The target is a bacterial 4Fe-4S ferredoxin.

Target sequence: MSEPEEKRSAPKGASVSRRTFALGAVGACAVVGLGGVKYLPSQTLCRPPGGQDEEQLVAGCVHCEKCREVCPHNAIAPAHIEQGILNARTPRMNFKSGWCDFCENEPGGPKCIAVCPTHALTEVDPTAVIIGIAELNRDWCLAAKGMGCHECVDVCTYEALELGYDNVPVVDADACNGCGACELACISLSAGSITTGATDRAIVVKPTEEAGA

Starting nanobody, numbered sequentially along its chain: EVQLVESGGGLVQPGGSLRLSCAASGFTFTNIDYIHWVRRAPGKGEELVARLVLQLGSTYYADSVKGRFTISADISKNTAYLQMNSLRVEDTAVYYCARETVTDDEDEPDHEEYHWGQGTLVTVSS

Computed backbone of the complex, before any changes:
């Protein structure tokens, strides 16, 4: 009685390699998936008008940057992968390079919406869109240091900013639409690197999901 | 090469006027740019004198110069200006022009860059 040593069955790998290959493929997909997990948590971003439906924007955007190219204020930039792998190269607002006037003087509405080839930026009422809410950091604000700054108040055309009783700007979140003019105008970083030690602008526009603290 | 060259400084009597110029080369001023005038007086640190946000046309002035100094730019000449009127002895300083711009590069999104001129001396004395 001899059990044939059918070595061919053990190391051939055809039947074992199909199962081993399938387990290896599942394992490789899991490793690739886990390696990408650090980019899955997406940062909430200020989006151009019409981009407020995140699922539609991310699904429809073809990363063409046409919205960036047509923005008359240079206020649109591509998101970076560090802001979320699904966000990468989708449009975000950059209120250090420009602001959004909602193209109020354009007869066809916002140019970024009009140029979007997939309608990932959807038609919206430009007077009703909320890009975000301005948020003041009092620690970096020149007005809070008694220096008499009111630059953000002066540029706000939506009456969302006024000086409080202590002459520090106060944001009315119900009036703010996140146009970004206040962030663009803020001098706290320019003057703060010399006088106050600020490391960023004292007023920045935050997406509505981050505006509460 | 990006350069800013200030000119128009000199000796002036109290109550006099000067116009400082800041000529840019190696780039053209655009709506993403900010223009600053900063001064350094003897025995004092740097003071932000004036700032122009090109996209907004908005201006900032230090309280010490409000109503006397005017920042402007002529994009067609690629030049910024500081008109200084009713000069006082305490305005004596080296005046620097600075450009602030924003770049979006792979390593630092929304990277703010500063380019400084070499400065021009303004002396106010009788």
């Amino acid at each position: 009685m001899s059990e044939p040593e059918e070595k061919r069955s053990a190391p051939k790998g055809a039947s074992v390699s199909r199962r081993t290959f399938a387990l290896g493929a599942v394992g490789a997909c899991a490793v690739v998936g886990l390696g990408g997990v650090k980019y899955l948590p997406s940062q909430t971003l200020c989006r151009p008008p019409g981009g407020q439906d995140e699922e539609q924007l991310v699904a429809g955007c073809v990363h063409c940057e046409k919205c960036r190219e047509v923005c008359p204020h240079n206020a649109i930039a591509p998101a970076h992968i560090e802001q979320g792998i699904l966000n990468a190269r989708t449009p975000r607002m950059n209120f250090k390079s420009g602001w959004c006037d909602f193209c109020e003087n354009e007869p066809g509405g916002p140019k970024c919406i009009a140029v979007c080839p997939t309608h990932a930026l959807t038609e919206v009422d430009p007077t009703a869109v909320i890009i975000g809410i301005a948020e003041l950091n009092r620690d970096w604000c020149l007005a809070a240091k008694g220096m008499g700054c009111h630059e953000c108040v002066d540029v706000c055309t939506y009456e969302a900013l006024e000086l409080g009783y202590d002459n520090v700007p106060v944001v009315d979140a119900d009036a703010c639409n996140g146009c970004g003019a206040c962030e663009l105008a803020c001098i706290s970083l320019s003057a703060g690197s010399i006088t106050t030690g600020a490391t960023d602008r004292a007023i920045v526009v935050k997406p509505t999901e981050e505006a509460g603290a | 090469e990006v350069q800013l060259v200030e000119s128009g400084g000199g000796l002036v009597q109290p109550g006099g006027s000067l116009r400082l110029s800041c000529a840019a080369s190696g780039f053209t001023f655009t709506n993403i740019d900010y223009i600053h005038w900063v001064r350094r007086a003897p025995g004092k640190g740097e003071e932000l004198v004036a700032r122009l946000v090109l996209q907004l046309g908005s201006t900032y002035y230090a309280d010490s110069v409000k109503g006397r100094f005017t920042i402007s730019a002529d994009i067609s000449k690629n030049t910024a200006y500081l008109q200084m009127n009713s000069l006082r002895v305490e305005d004596t300083a080296v005046y620097y022009c600075a450009r602030e711009t924003v770049t979006d590069d792979e390593d630092e999104p929304d990277h703010e860059e500063y380019h400084w001129g070499q400065g021009t001396l303004v002396t106010v004395s009788s």

Every structure here, like every gain, loss or tie, is computed rather than measured.

Round one tries Asn31Tyr + Val53Met + Glu106His in the binder. Val53 rests against the target's Leu184, while Asn31 only grazes target Asn74 and Ser97, and Glu106 grazes target His80. If you make these swaps, predicted binding goes down sharply. The variant has no reliable pose, so contacts cannot explain the drop.

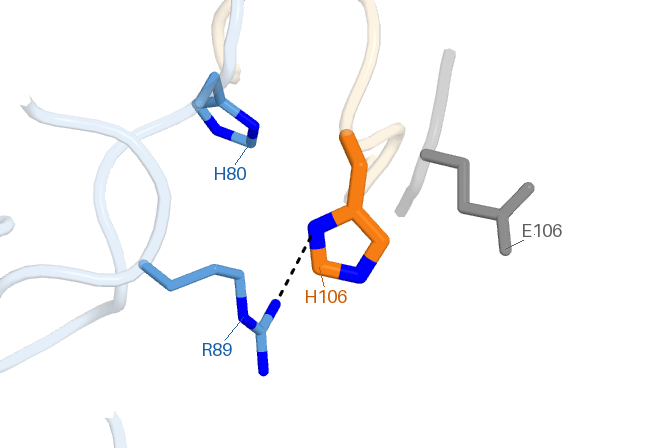
Glu106His near target His80 and Arg89, with the old side chain in gray, the new one in orange and target residues in blue. The close-ups each come from a single predicted structure, whose polar contacts are dashed; the discussion ignores those that don't recur across predictions.

Round two returns to the starting design for Ser58Thr + Glu100Asp + Asp110Asn. Ser58 brushes target Val155 and Ala185. Glu100 and Asp110 form salt bridges with target Arg201 and Arg92 and hydrogen bonds with Ser190 and Asn94, respectively. Set against the parent, the best design so far, this variant is predicted to be a much weaker binder. No dependable pose emerges, though shortening one acid and neutralizing another could disturb both salt bridges.

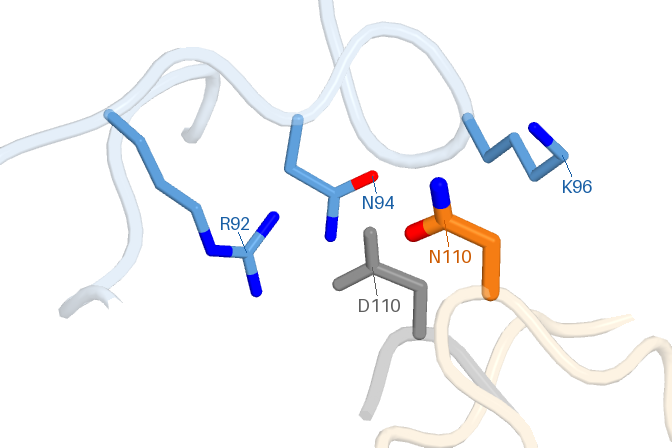
Asp110Asn laid onto the parent's pose, beside target Arg92, Asn94 and Lys96.

Next comes Ser58Leu + Asp110Ser, changing the serine near target Val155 and Ala185 and the acid paired with target Arg92. The modelled hold loosens greatly. Leu58 now packs against both neighbors, but Ser110 hardly reaches the target, and the binder's Glu112 loses its salt bridge to target Arg201. The extra hydrophobic contact probably cannot repay two lost charge pairs.

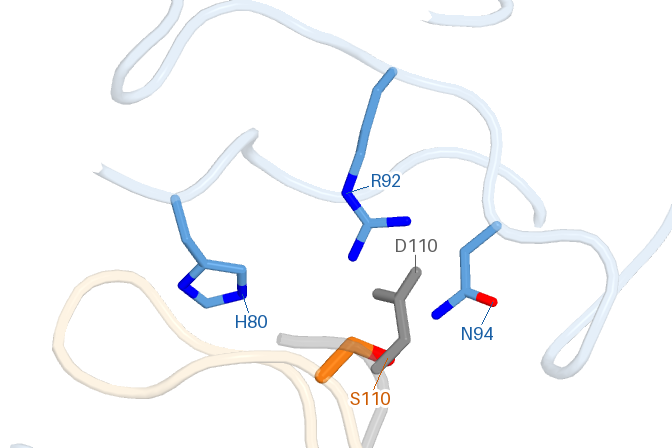
Asp110Ser with target His80, Arg92 and Asn94, the old binder laid onto the new pose.

Round four tests Tyr34Asn + Arg51Phe. Tyr34, in CDR1, hydrogen-bonds to target Arg201 and the backbone of Lys96 and Leu184. Arg51, in CDR2, bonds to the target backbone at Ala185 and Cys186. Predicted affinity is compromised. Asn34 only skims target Arg201, and Phe51 lies against target Ile187 and Ser190. A phenyl ring cannot replace arginine's hydrogen bonds, and the small Asn34 loses tyrosine's packing on Leu184, so either swap may be costly.

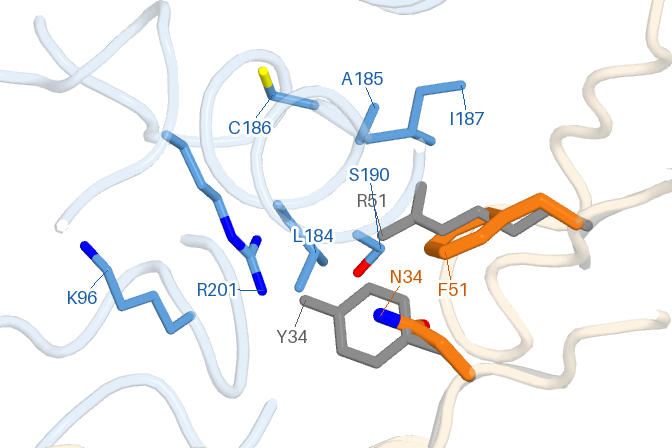
Arg51Phe and Tyr34Asn among target Lys96, Leu184, Ala185, Cys186, Ile187, Ser190 and Arg201.

Round five brings Ile32Asn + Asp104Glu. Ile32 sits against target Asn74 and Ser97, while Asp104, in CDR3, bonds to target His80 and pairs with Arg92. The computed verdict is an improvement, and this becomes the parent. Asn32 hydrogen-bonds to target Asn74 and the backbone of His73 and Ser97. Glu104 keeps both partners and also reaches target Ala77. An amide may suit that polar patch, and extra reach may help at 104, but the effects cannot be separated.

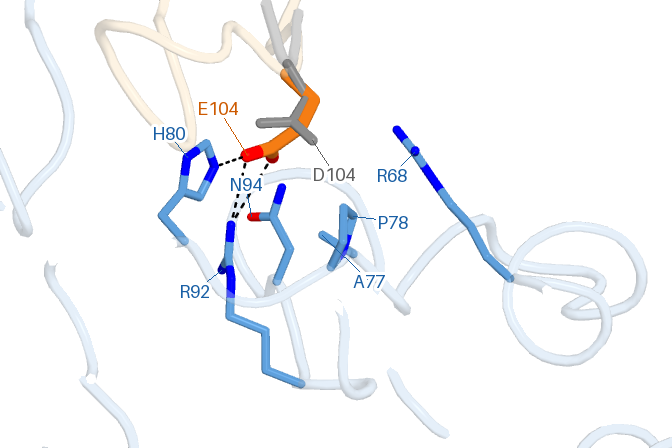
Asp104Glu near target Ala77, His80 and Arg92, the old binder laid onto the new pose.

Round six makes Glu108Asp + Pro109His in CDR3. Glu108 has no steady partner, and Pro109 leans on target His80. The prediction is essentially no change in binding, so the parent stays. Asp108 meets target Pro78 and His80 and pairs with Arg89, while His109 bonds to target Glu82. Losses elsewhere may offset this, including the packing of the binder's framework Leu48 on target Ser190 and Ala191.

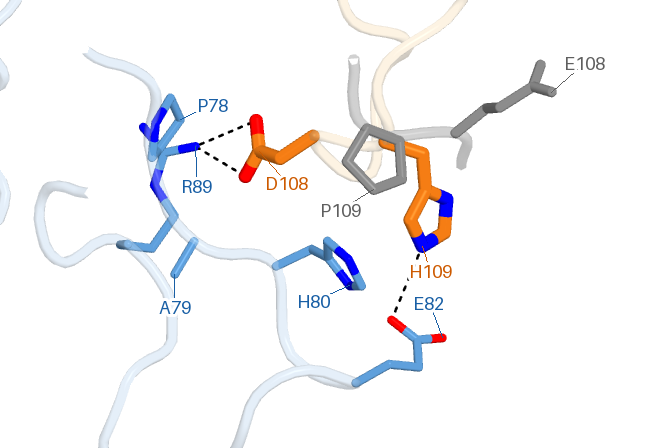
Glu108Asp and Pro109His near target Pro78, His80, Glu82 and Arg89, the old binder laid onto the new pose.

Round seven tries Glu100Phe + Val102Ile. Glu100 pairs with target Arg201, and Val102 nestles against target Lys96 and Ser97. Make these swaps and expected binding falls steeply. Phe100 scarcely meets the arginine, and Ile102 keeps only the lysine contact. The lost salt bridge is a plausible cause, though the binder's Asn32 also gives up its bonds to the target backbone.

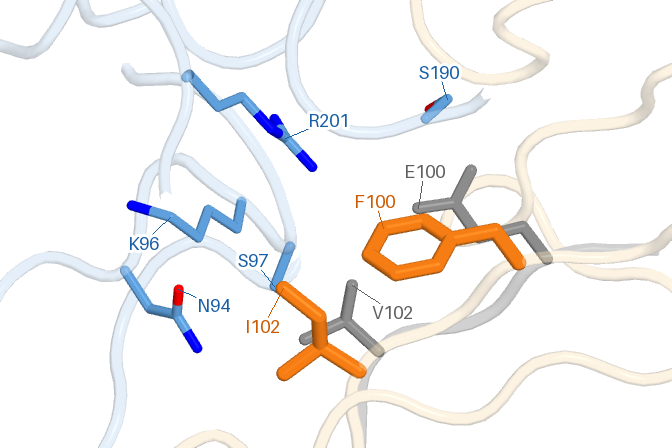
Val102Ile and Glu100Phe with target Lys96, Ser97 and Arg201.

Round eight combines Thr59Arg + Asp110Glu + Tyr114His. Thr59 and Tyr114 lightly touch target Glu151 and Ser190, respectively, while Asp110 engages target Arg92 and Asn94. Against the parent, this is modelled as a far weaker binder. Glu110 keeps the salt bridge but loses the hydrogen bond to Asn94, Arg59 gains nothing, and His114 has no stable contact. Aspartate's length may matter, although such modest changes hardly explain so large a drop.

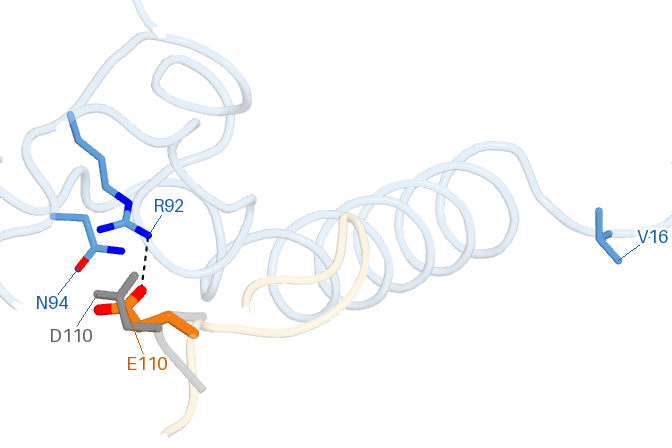
Asp110Glu beside target Val16, Arg92 and Asn94.

Round nine is Gln55Thr + Glu104Leu. Gln55, in CDR2, fits among target His73, Gly98, Trp99 and Leu184, bonding to the backbone there. Glu104 contacts target Ala77, His80 and Arg92. The predicted grip loosens drastically. Without a trustworthy pose, neither swap can be singled out.

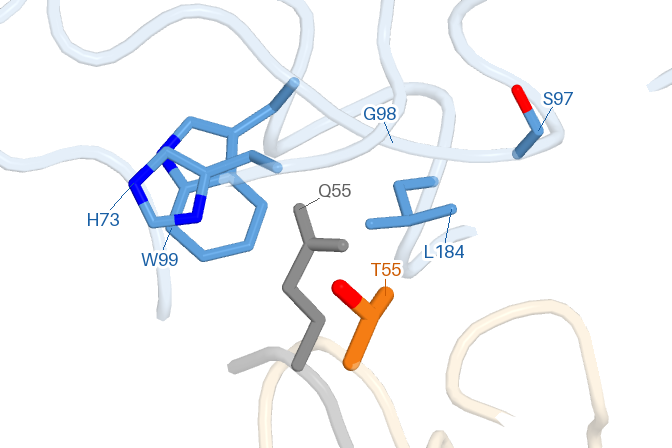
Gln55Thr with target His73, Gly98, Trp99 and Leu184.

Round ten tests Gln55Thr + Glu108Asp, changing that same glutamine by target His73 and Trp99 along with a glutamate that lacks a steady partner. Computed affinity is severely compromised. Again no pose is convincing. The last two rounds share Thr55, but neither tests it alone, and its effect may depend on its company.

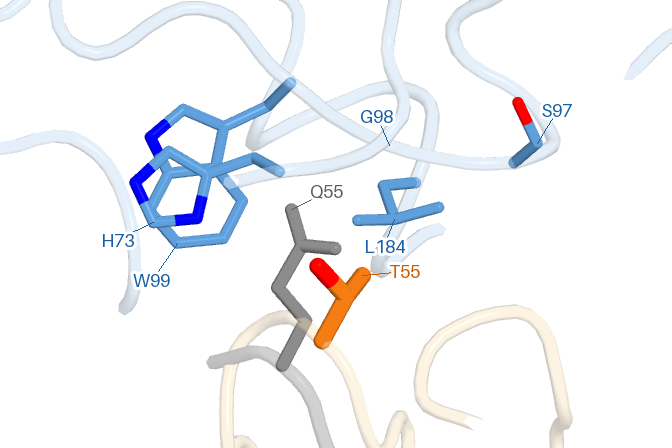
Gln55Thr beside target His73, Ser97, Gly98 and Trp99.

Round eleven makes Leu56Val + Tyr114Gln. Leu56 occupies a hydrophobic patch of target Trp99, Leu184 and Ala185, and Tyr114 brushes target Ser190. In the predictions, this is a large setback. Val56 trades target Ala185 for Val155, Gln114 makes no lasting contact, and the binder's Glu100 loses its bridge to target Arg201. The shorter valine may fit less well, or replacing Tyr114 may unsettle CDR3.

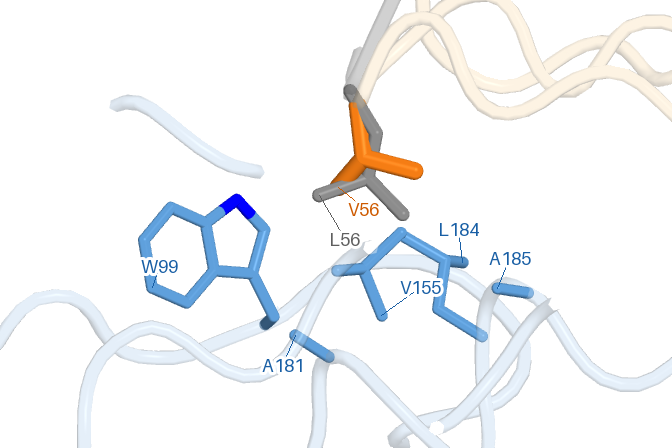
Leu56Val among target Trp99, Val155, Leu184 and Ala185.

Round twelve looks at Tyr34Phe + Tyr114Ser. Tyr34 bonds to target Lys96, Leu184 and Arg201, while Tyr114 sits at the edge of target Ser190. The predicted call is reduced binding. Phe34 retains only packing on Leu184, Ser114 has no steady contact, and the pose shifts. The binder's Glu100 again loses its salt bridge, hinting that Tyr114 supports the loop, though the missing hydroxyl at 34 could contribute.

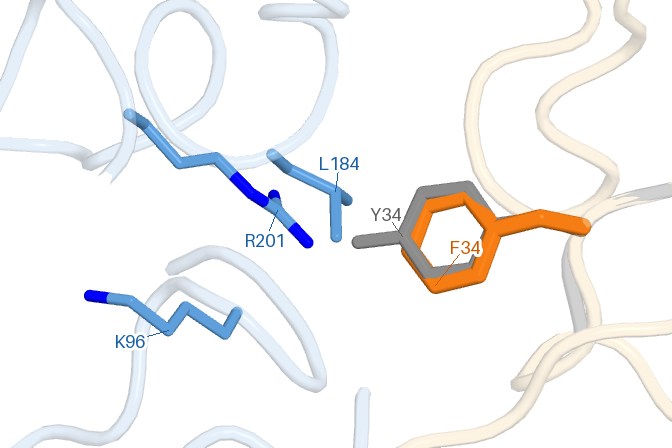
Tyr34Phe with target Lys96, Leu184 and Arg201.

Round thirteen tries Ser58Arg + Val102Ala + Tyr114Pro. Val102 packs against target Lys96 and Ser97, and the other two make only glancing contact. With these swaps, predicted binding goes far down. There is no reliable pose to inspect, but alanine offers less packing surface and proline could distort the backbone.

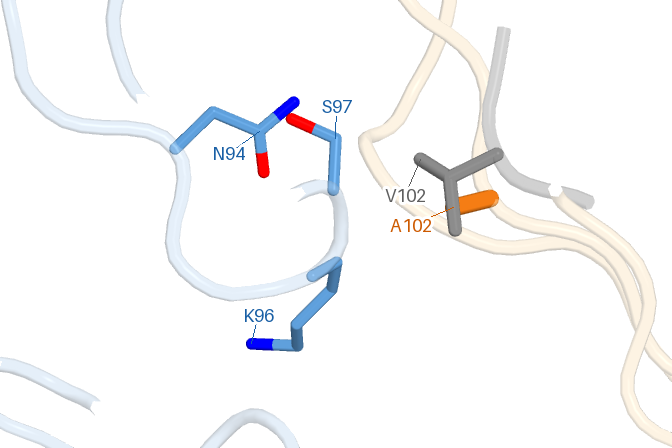
Val102Ala beside target Asn94, Lys96 and Ser97.

Round fourteen applies Tyr34Met + Gln55Thr + Glu108Asp, still on the round-five parent. Tyr34 bonds to target Lys96, Leu184 and Arg201, Gln55 bonds to target His73 and Trp99, and Glu108 is unengaged. This variant is predicted to be a stronger binder and becomes the parent. Met34 rests on target Leu184, Thr55 bonds to target His73 and, through its own backbone, to Trp99, and Asp108 grazes target His80. Elsewhere, the binder's Arg51 gains a bond to the backbone of target Leu184, and Glu104 pairs with target Arg68.

Only Tyr34Met separates this design from round ten's, so it makes the difference in this background. Flexible methionine may let the neighboring loop settle around Thr55.

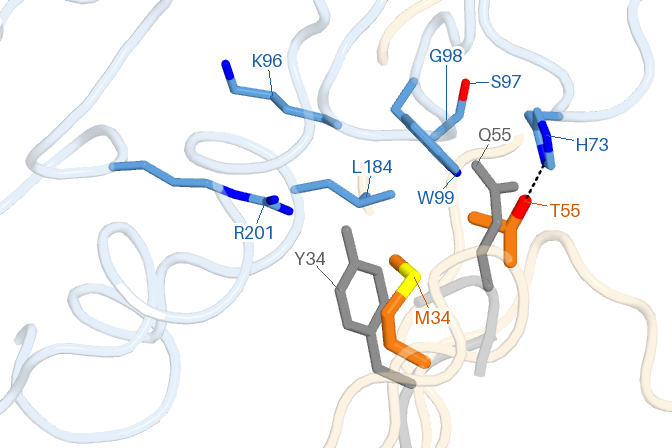
Gln55Thr and Tyr34Met with target His73, Trp99, Leu184 and Arg201.

Round fifteen makes Glu104Leu + Pro109His. Glu104 now pairs with target Arg68 but also lies near the like charge of target Glu65, and Pro109 touches target His80. The modelled hold tightens, and both swaps are kept. Leu104 packs against target Arg68, Ala77 and Pro78, His109 adds a bond to target Glu82, and Asp108 gains a salt bridge to target Arg89. Leucine probably replaces mixed electrostatics with nonpolar packing while the other two secure the loop, though neither swap is isolated.

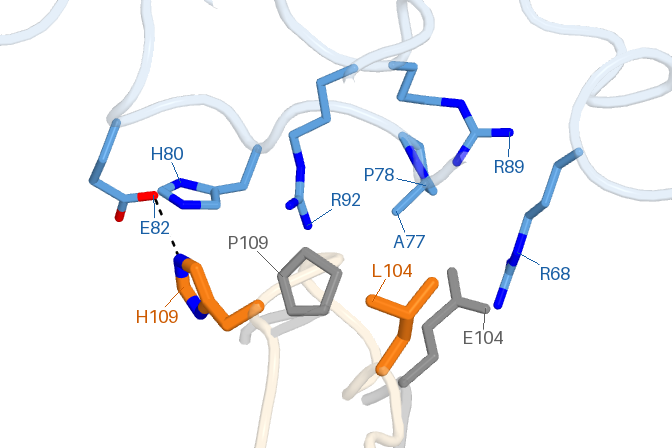
Glu104Leu and Pro109His among target Arg68, Ala77, Pro78, His80 and Glu82.

The best design overall therefore carries Ile32Asn + Tyr34Met + Gln55Thr + Asp104Leu + Glu108Asp + Pro109His. Its interface is confidently modelled, and it is predicted to bind far better than the start.

Final sequence: EVQLVESGGGLVQPGGSLRLSCAASGFTFTNNDMIHWVRRAPGKGEELVARLVLTLGSTYYADSVKGRFTISADISKNTAYLQMNSLRVEDTAVYYCARETVTLDEDDHDHEEYHWGQGTLVTVSS

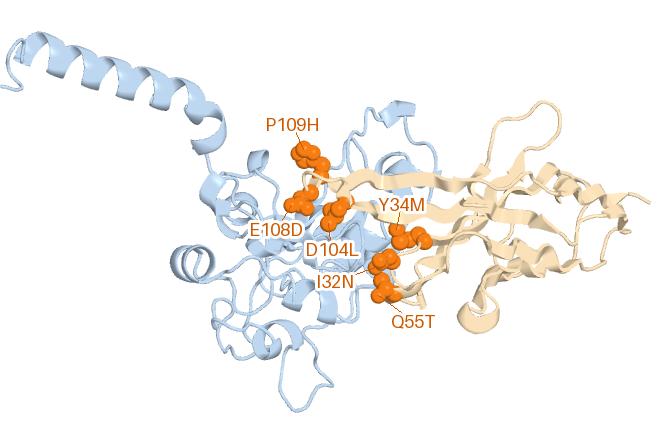
The final complex, with the target in pale blue, the binder in pale orange and side chains that differ from the start as orange spheres.

For this target, the predictions favor an acidic CDR3 facing its arginines: binder Glu100 and Glu112 for Arg201, Asp110 for Arg92, and Asp108 for Arg89. They favor nonpolar side chains at binder positions 34, 53 and 56 around target Leu184, with Leu48, Tyr60 and Val102 adding packing elsewhere. The binder's Asn32, Arg51, Thr55 and His109 supply hydrogen bonds, and Leu104 suits the patch at target Ala77 and Pro78.

The predictions argue against replacing binder Arg51, Leu56, Glu100, Val102, Asp110 or Tyr114, or enlarging Ser58, although each was changed only alongside other swaps. They also caution against judging a swap outside its context: Thr55 and Leu104 fare badly together while the binder has Tyr34, yet both belong to the most favored design, which has Met34.